The target is HUB1, a small ubiquitin-like modifier of eukaryotes, with this sequence: MALIEIIANDRLGQKVRVKCDSEDTVGDLKKLIAAQTGTKAEKIVLKKWYTIYKDHITLADYEINDGMSLEMQ

Its site spans several strands and nearby loops, and it faces an 83-residue helical minibinder that starts as: SSEEEEEIRIAQFEVEDYFRGADKYAARLLPASRRRLRAEIARLKRRFREVAGDAELLNALVRDLMDLSDEIPAQNEAEEAAQ

Predicted starting complex, target first:
Amino acid sequence: MALIEIIANDRLGQKVRVKCDSEDTVGDLKKLIAAQTGTKAEKIVLKKWYTIYKDHITLADYEINDGMSLEMQ
Amino acid sequence: SSEEEEEIRIAQFEVEDYFRGADKYAARLLPASRRRLRAEIARLKRRFREVAGDAELLNALVRDLMDLSDEIPAQNEAEEAAQ
């Protein structure tokens, strides 16, 4: 288990710090964010630049590393 | 304070990560959109040097980078449609 910390940053300037496993999928990360924020995981979109992160791909495969921020909407 | 220093460090890392991503992303853009992205990034890098010790100003820069990350793909899509 490779524990990393990701920052989910919304357009209102709120930052959510989430500890997760680099082998988790983006979908798994959305569930962790949803649990911390009281939102619905299926309503969360994670993106950065031209990439909209797809649920079934792992954080490691996207090369999302410890300390990175992702835009959340 | 040590809390403020941590906020600065986090925001600095966020800004730097946006700059790294911009270089990678530029390779996928059409010429006009790539030129605009590079010009905007150069301007924001100069601003980063001026504000690097201030958490509020760094977070404002992060928000401007977020806006740029929306604007450039939209411009590139329009450039593609005009070809």

On the target, the strands contribute residues including Ile7, Asn9, Lys15, Arg17, Lys47, Ser69 and Glu71, while the loops supply Arg11, Lys48, Trp49, Tyr50, Gly67 and Met68. All structures and binding outcomes here are computed predictions, not measurements. Every substitution is in the binder, and each mutant is made from and compared with the incumbent, the best design so far.

Following Ala22Arg, at a helix 1 alanine that rests on target Trp49, how does the binder compare with the starting design?

It is predicted to bind comparably, so the starting design stays. Arg22 finds no lasting partner, while binder Ser69 gains a hydrogen bond to the backbone of target Trp49. The alanine's small contact seems dispensable.

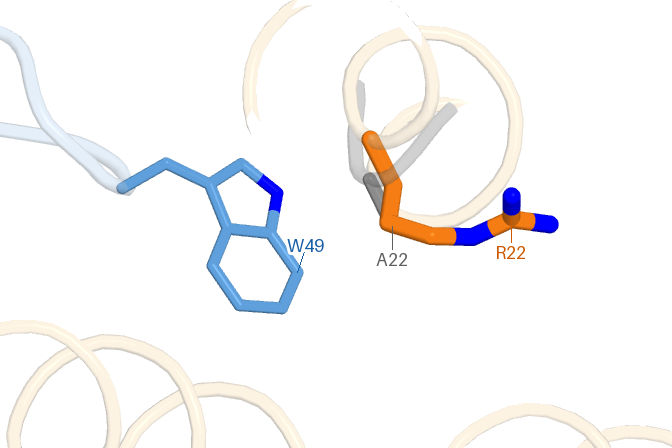
Ala22Arg beside target Trp49, with the old side chain gray, the new one orange and the target blue. Here and below, any dashes link polar atoms that lie close in one sampled model; only those that persist from model to model count as bonds in the text.

Does binding get worse or better with Met66Lys, which replaces a helix 3 methionine lying against target Asn9 and Glu71?

Far worse, the prediction says, and the mutant cannot be placed reliably on the target. Lysine might have paired with target Glu71, but the cost of burying a charge near target Arg11 may outweigh that.

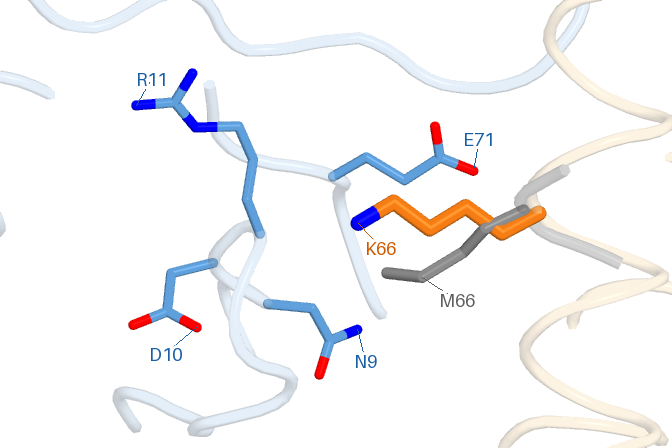
Met66Lys with target Asn9, Asp10, Arg11 and Glu71.

Binder Glu14 hydrogen-bonds to target Asn9 and Ser69 and forms a salt bridge with target Lys15. Binder Asn59 bonds to that same lysine, and binder Ser69 meets target Trp49 and Glu71. Would Glu14Thr, Asn59Tyr and Ser69Leu together make a stronger or weaker binder?

Much weaker, as modelled, with no dependable bound arrangement. Threonine lacks glutamate's reach and charge, and the other substitutions add bulk, but their effects cannot be separated.

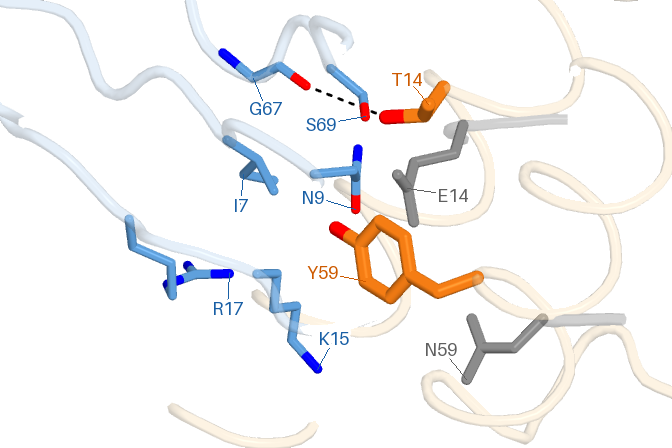
Glu14Thr and Asn59Tyr with target Ile7, Asn9, Lys15, Arg17 and Ser69.

How does the binder compare after Leu57Gln, at a helix 3 position with no lasting target contact?

It is predicted to bind better and becomes the incumbent. Gln57 also stays clear of the target. Binder Ser69 gains a hydrogen bond to the backbone of target Trp49, but that bond appears without benefit in Ala22Arg, so the contacts do not explain the gain.

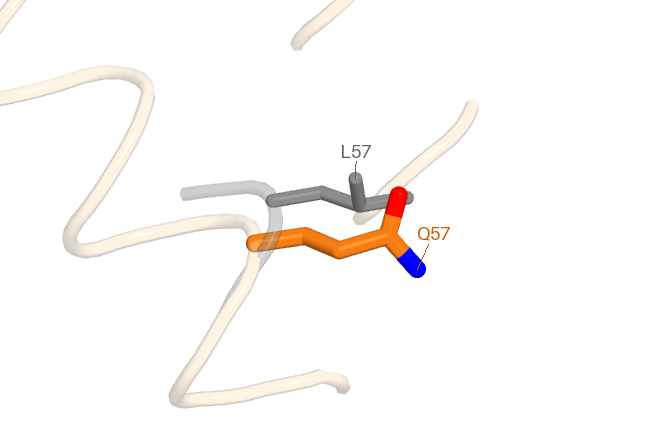
Leu57Gln, with no target residue near enough to draw.

Is binding worse or better with Asn76Arg, where the helix 3 asparagine hydrogen-bonds to target Tyr50?

Worse, by prediction. Arg76 settles on nothing, binder Phe13 leaves target Met68, and binder Glu14 gains packing against target Lys15. In this setting, the longer side chain seems to give up a hydrogen bond without replacing it.

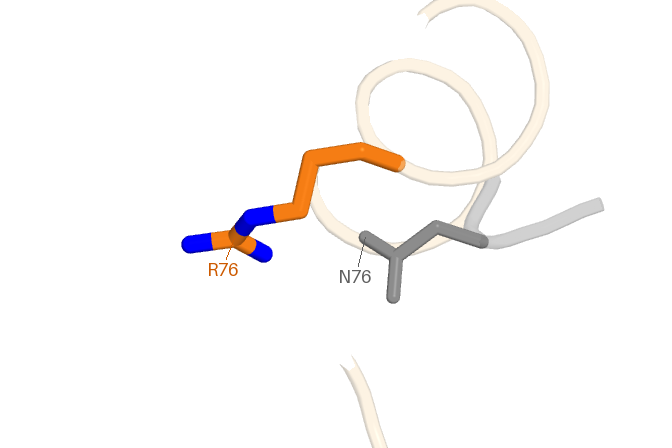
Asn76Arg, with the old binder laid onto the new pose and no target residue near enough to draw.

Binder Asp17 forms a salt bridge with target Lys48, binder Tyr18 lies against target Lys48, Trp49 and Glu71 and hydrogen-bonds to the last, and binder Asn59 bonds to target Lys15. Would you call the result of Asp17Gly, Tyr18His and Asn59Asp stronger or weaker?

Much weaker in the prediction, which yields no trustworthy complex. A lost salt bridge, a shorter ring and glycine's tendency to loosen helices could each contribute.

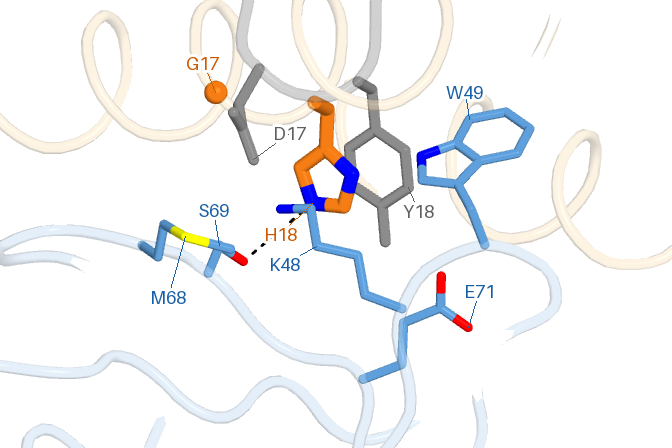
Tyr18His and Asp17Gly with target Lys48, Trp49, Met68, Ser69 and Glu71.

Following Pro73Ile, at a helix 3 proline touching target Tyr50, how does the binder compare with the incumbent?

It is predicted to bind far better, and Ile73 is carried forward with Gln57. The isoleucine covers both target Trp49 and Tyr50. Binder Ile10 also reaches target Arg17, though some contacts lapse, including that of binder Leu37 with target Trp49. A branched hydrocarbon probably suits the aromatic pair, and removing proline may steady the helix.

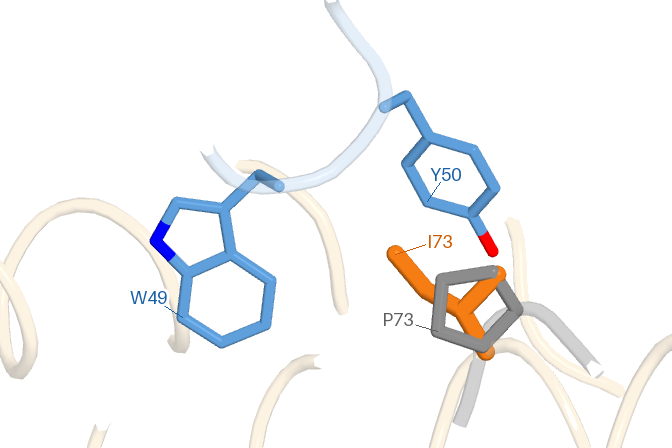
Pro73Ile with target Trp49 and Tyr50.

Binder Tyr18 engages target Lys48, Trp49 and Glu71, binder Asp67 pairs with target Arg11, and binder Ser69 sits against target Trp49. Does binding get worse or better with Tyr18Ile, Asp67Gln and Ser69Leu?

Far worse, as computed, and no convincing placement emerges. The mutant loses an aromatic ring, its hydroxyl and a charge while enlarging a small residue, and any of these could be responsible.

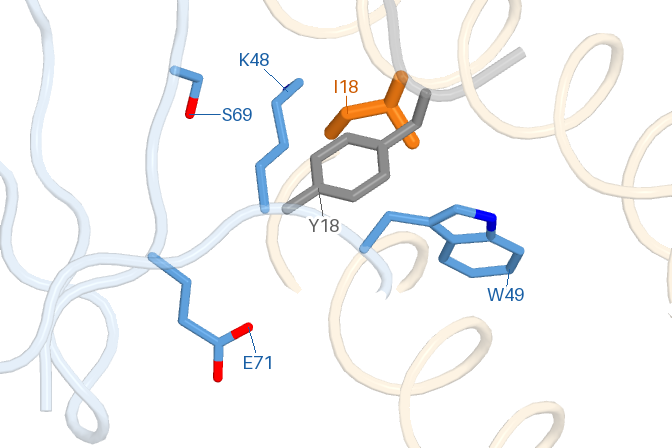
Tyr18Ile with target Lys48, Trp49, Ser69 and Glu71.

Binder Glu6 pairs with target Arg17, close to the like-charged target Glu5. If Glu6Ser were made with Glu14Ile and Tyr18Lys, replacing the partners of target Lys15 and Glu71 too, would the binder be stronger or weaker?

Much weaker, by prediction. Ser6 loses hold of the target. Ile14 lies against target Ile7, Asn9, Lys15 and Ser69 without the old polar bonds, and Lys18 keeps only target Trp49. Packing alone seems a poor replacement for those bonds, though no one substitution can be blamed.

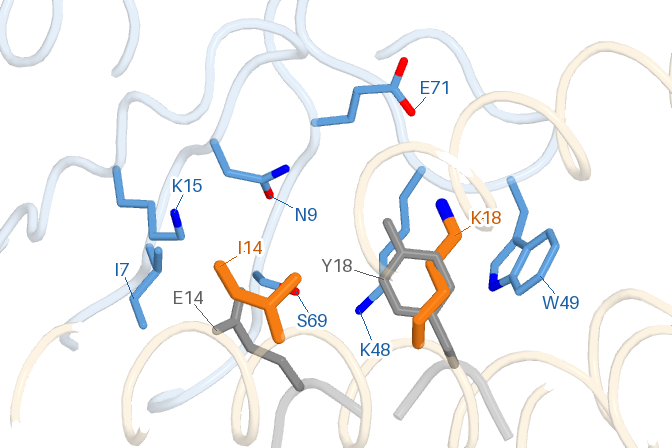
Glu14Ile and Tyr18Lys with target Asn9, Lys15, Lys48, Trp49, Ser69 and Glu71.

Binder Asn59 bonds to target Lys15, binder Asp70 forms salt bridges with target Arg11 and Lys47 near target Glu71, and binder Asn76 now only grazes target Tyr50. How does the binder compare following Asn59Asp, Asp70Asn and Asn76Gln?

It is predicted to bind far worse. Asp59 gains a salt bridge to target Lys15 and Gln76 rests on target Tyr50, but Asn70 keeps just a hydrogen bond to target Lys47. Binder Glu6 and Ile10 also let go of target Arg17. The losses apparently outweigh the attractive new contacts.

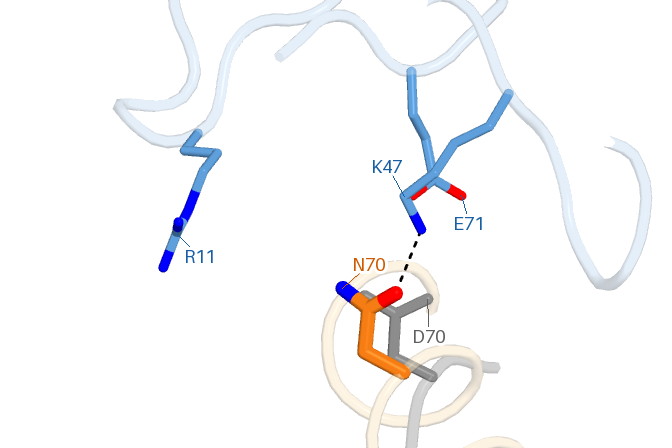
Asp70Asn with target Arg11, Lys47 and Glu71.

Binder Phe13 covers target Gly67 and Met68, binder Glu14 bonds to target Asn9, Lys15 and Ser69, and binder Ile73 spans target Trp49 and Tyr50. Can you tell whether Phe13Lys, Glu14Val and Ile73Tyr make binding worse or better?

Far worse, as modelled. Tyr73 still meets both rings, but Lys13 only brushes target Gly67, Val14 offers packing without polar bonds, and binder Tyr18 slips off target Trp49. Losing Glu14 is again a plausible cause, although it is not isolated.

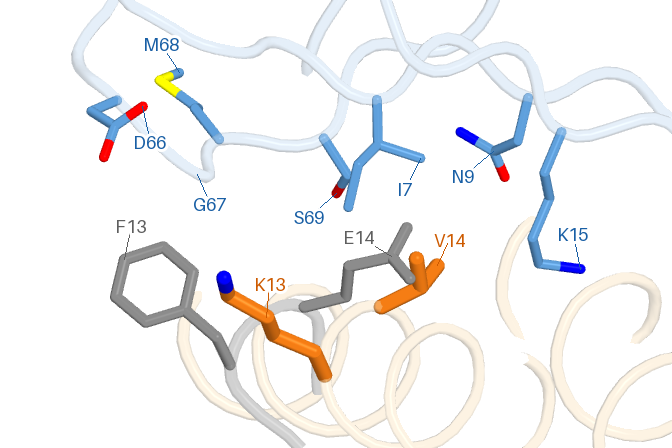
Glu14Val and Phe13Lys with target Ile7, Asn9, Lys15, Gly67, Met68 and Ser69.

Would Arg43Ala, at a helix 2 arginine with no persistent target contact, give a stronger or weaker binder?

A much weaker one, the prediction says. Ala43 is likewise off the interface. Binder Ile10 leaves target Ile7, while binder Tyr18 and Leu37 regain some packing. These shifts do not explain the drop; perhaps the arginine supports the binder's own fold.

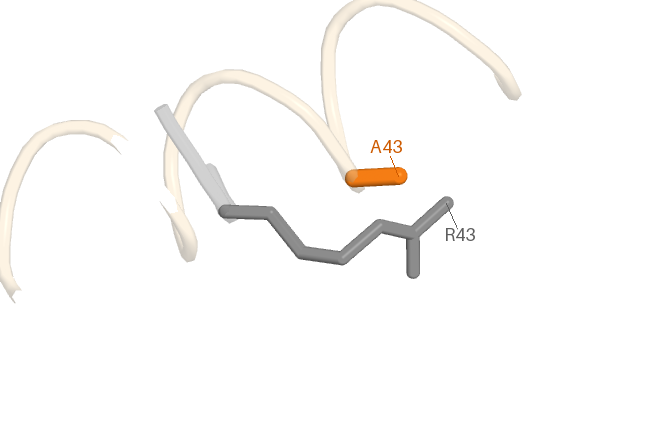
Arg43Ala, with no target residue within drawing range.

Following Lys24Glu, at a helix 1 lysine that has no regular partner on the target, how does the binder compare?

Its computed binding is far worse. Glu24 has no partner either. Binder Tyr18 and Arg28 gain hydrogen bonds at the target's aromatic loop, while binder Glu14 loses its bond to target Ser69 and binder Phe13 leaves target Met68. The charge reversal may act indirectly, but the contacts give no clear cause.

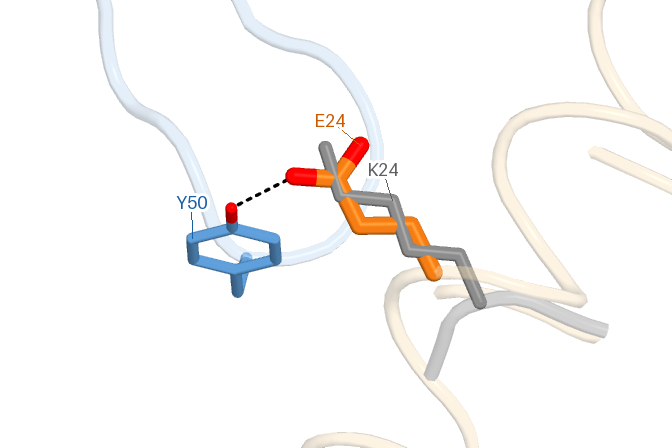
Lys24Glu with target Tyr50.

Does binding get worse or better with Tyr18Phe, where the tyrosine leans on target Lys48 and Trp49 and hydrogen-bonds to target Glu71?

Far worse, by prediction. The binder shifts on the target: Phe18 lies against target Trp49 and Tyr50, binder Glu14 pairs with target Lys48, and binder Glu6 and Ile10 lose target Arg17. Since only a hydroxyl is removed, its bond to target Glu71 probably helps hold the whole helix in register.

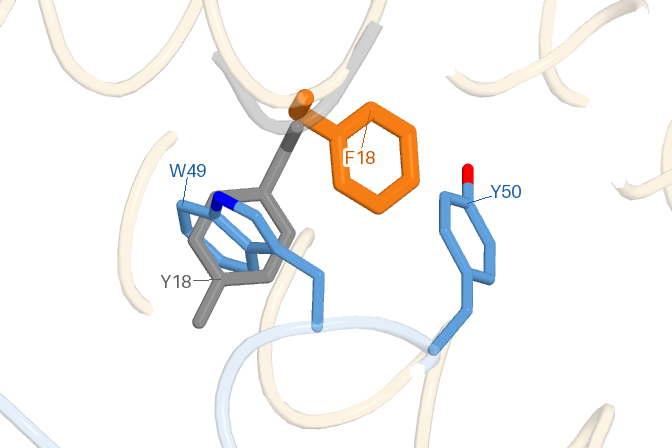
Tyr18Phe with target Trp49 and Tyr50, the old binder laid onto the new pose.

If Tyr18Trp replaced that same partner of target Lys48, Trp49 and Glu71, would the binder be stronger or weaker?

Much weaker, as modelled. Trp18 touches only target Trp49, and binder Glu14 loses its bond to target Ser69. Tryptophan is aromatic and can donate a hydrogen bond, but apparently lacks the geometry to reach target Glu71 as tyrosine does.

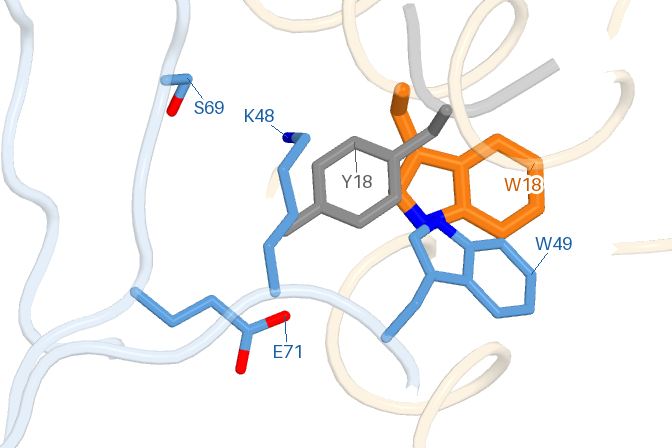
Tyr18Trp with target Lys48, Trp49, Ser69 and Glu71.

Binder Ala22 touches target Trp49, binder Arg28 touches target Tyr50, and binder Ile73 touches both. How does the binder compare after Ala22Leu, Arg28Gln and Ile73Val?

It is expected to bind comparably, and the incumbent stays. Leu22 and Val73 preserve the old contacts. Gln28 only skims target Tyr50, but binder Ile72 and Asn76 move against the aromatic pair. This patch seems to accept aliphatic side chains of differing size.

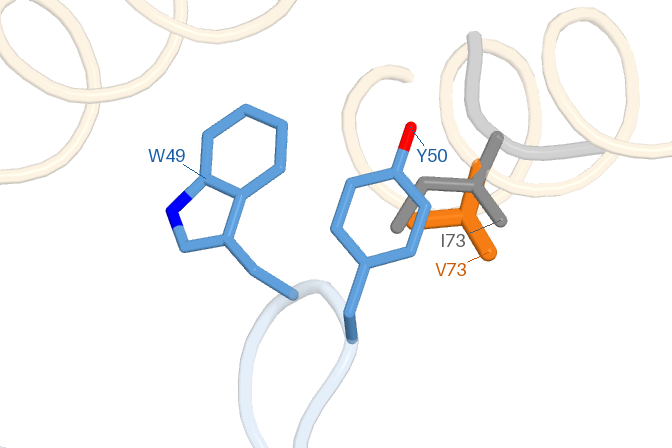
Ile73Val with target Trp49 and Tyr50.

Binder Leu29, in a loop, grazes target Tyr50, binder Asp70 pairs with target Arg11 and Lys47, and binder Ile73 covers the aromatic pair. Is binding worse or better with Leu29Phe, Asp70Tyr and Ile73Val?

Most likely neither, by prediction, so nothing is carried forward. Phe29 and Val73 each contact target Trp49 and Tyr50. Tyr70 scarcely reaches target Lys47, and binder Asp67 loses its salt bridge to target Arg11. Added aromatic packing may offset the lost charge pairs.

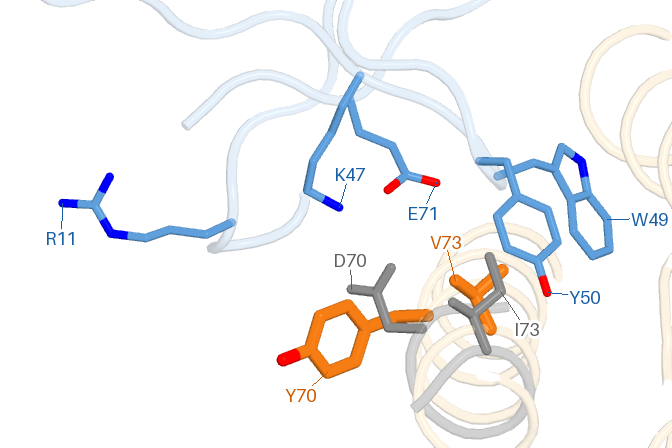
Ile73Val and Asp70Tyr with target Arg11, Lys47, Trp49, Tyr50 and Glu71.

In helix 2, binder Leu37 just brushes target Trp49 and binder Arg38 has no lasting target contact, while binder Asn76 skims target Tyr50. Would Leu37Lys, Arg38Glu and Asn76Arg give a stronger or weaker binder?

Stronger, as predicted, and all three enter the incumbent. Lys37 and Glu38 stay off the target, but Arg76 lies against target Tyr50 and binder Ile72 meets target Trp49. Binder Arg28 leaves target Tyr50, and binder Phe13 leaves target Met68. Arginine's flat, charged end suits an aromatic ring, yet Asn76Arg alone fares worse in the earlier design. Ile73 or the helix 2 substitutions may help position it, and the credit cannot be divided.

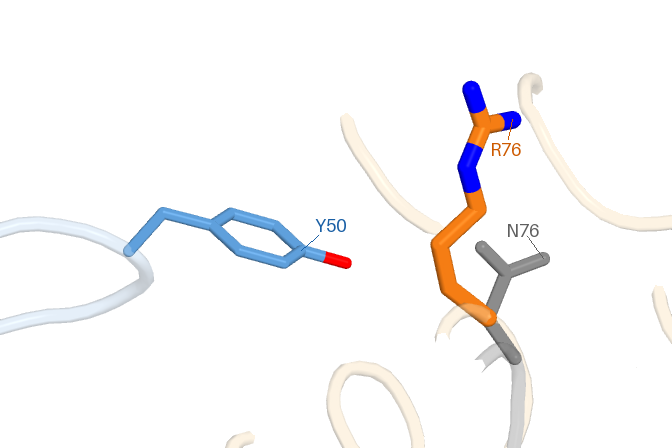
Asn76Arg with target Tyr50.

Following Ser69Tyr, at the binder serine tucked against target Trp49, how does the binder compare with the incumbent?

It is predicted to bind far worse, with no reliable bound structure. There is probably too little room for a ring, which fits the poor showing of both mutants containing Ser69Leu.

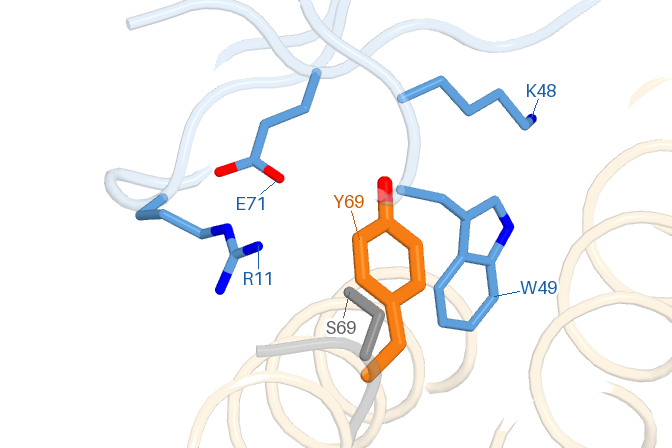
Ser69Tyr with target Arg11, Lys48, Trp49 and Glu71.

Which design comes out best overall?

It carries Leu37Lys, Arg38Glu, Leu57Gln, Pro73Ile and Asn76Arg, and is predicted to bind far better than the start, with a confidently modelled interface. Its sequence is: SSEEEEEIRIAQFEVEDYFRGADKYAARLLPASRRRKEAEIARLKRRFREVAGDAEQLNALVRDLMDLSDEIIAQREAEEAAQ

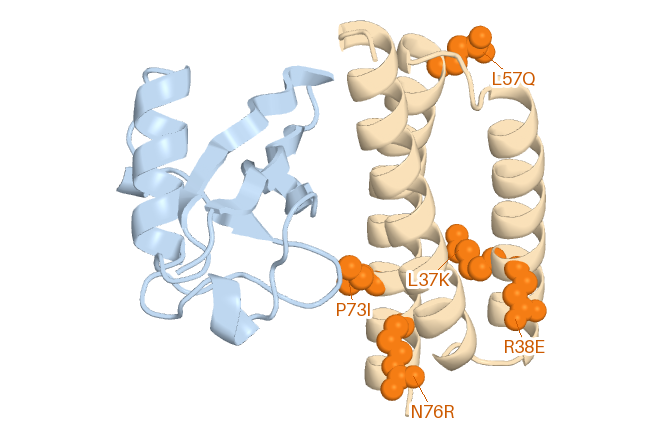
The whole final complex, with the target pale blue, the binder pale orange and side chains that differ from the start as orange spheres.

What does HUB1 want from a binder?

In helix 1, the predictions favor tyrosine at position 18, its ring against target Lys48 and Trp49 and its hydroxyl bonded to target Glu71. They also favor keeping binder Glu14 for target Asn9, Lys15 and Ser69, and acidic side chains at binder positions 6, 17, 67 and 70 opposite the target's lysines and arginines. That evidence comes from combined substitutions, and Asp70 can go in a mutant with extra aromatic packing.

In helix 3, they favor uncharged methionine at 66, a small residue at 69, and isoleucine or valine at 73 across target Trp49 and Tyr50. Arginine at 76 suits target Tyr50 only in some settings. They disfavor lysine at 66, bulk at 69 and even close aromatic relatives of tyrosine at 18. Residues outside the interface matter as well, since the predictions favor binder Gln57 and keeping binder Lys24 and Arg43, for reasons the contacts do not reveal.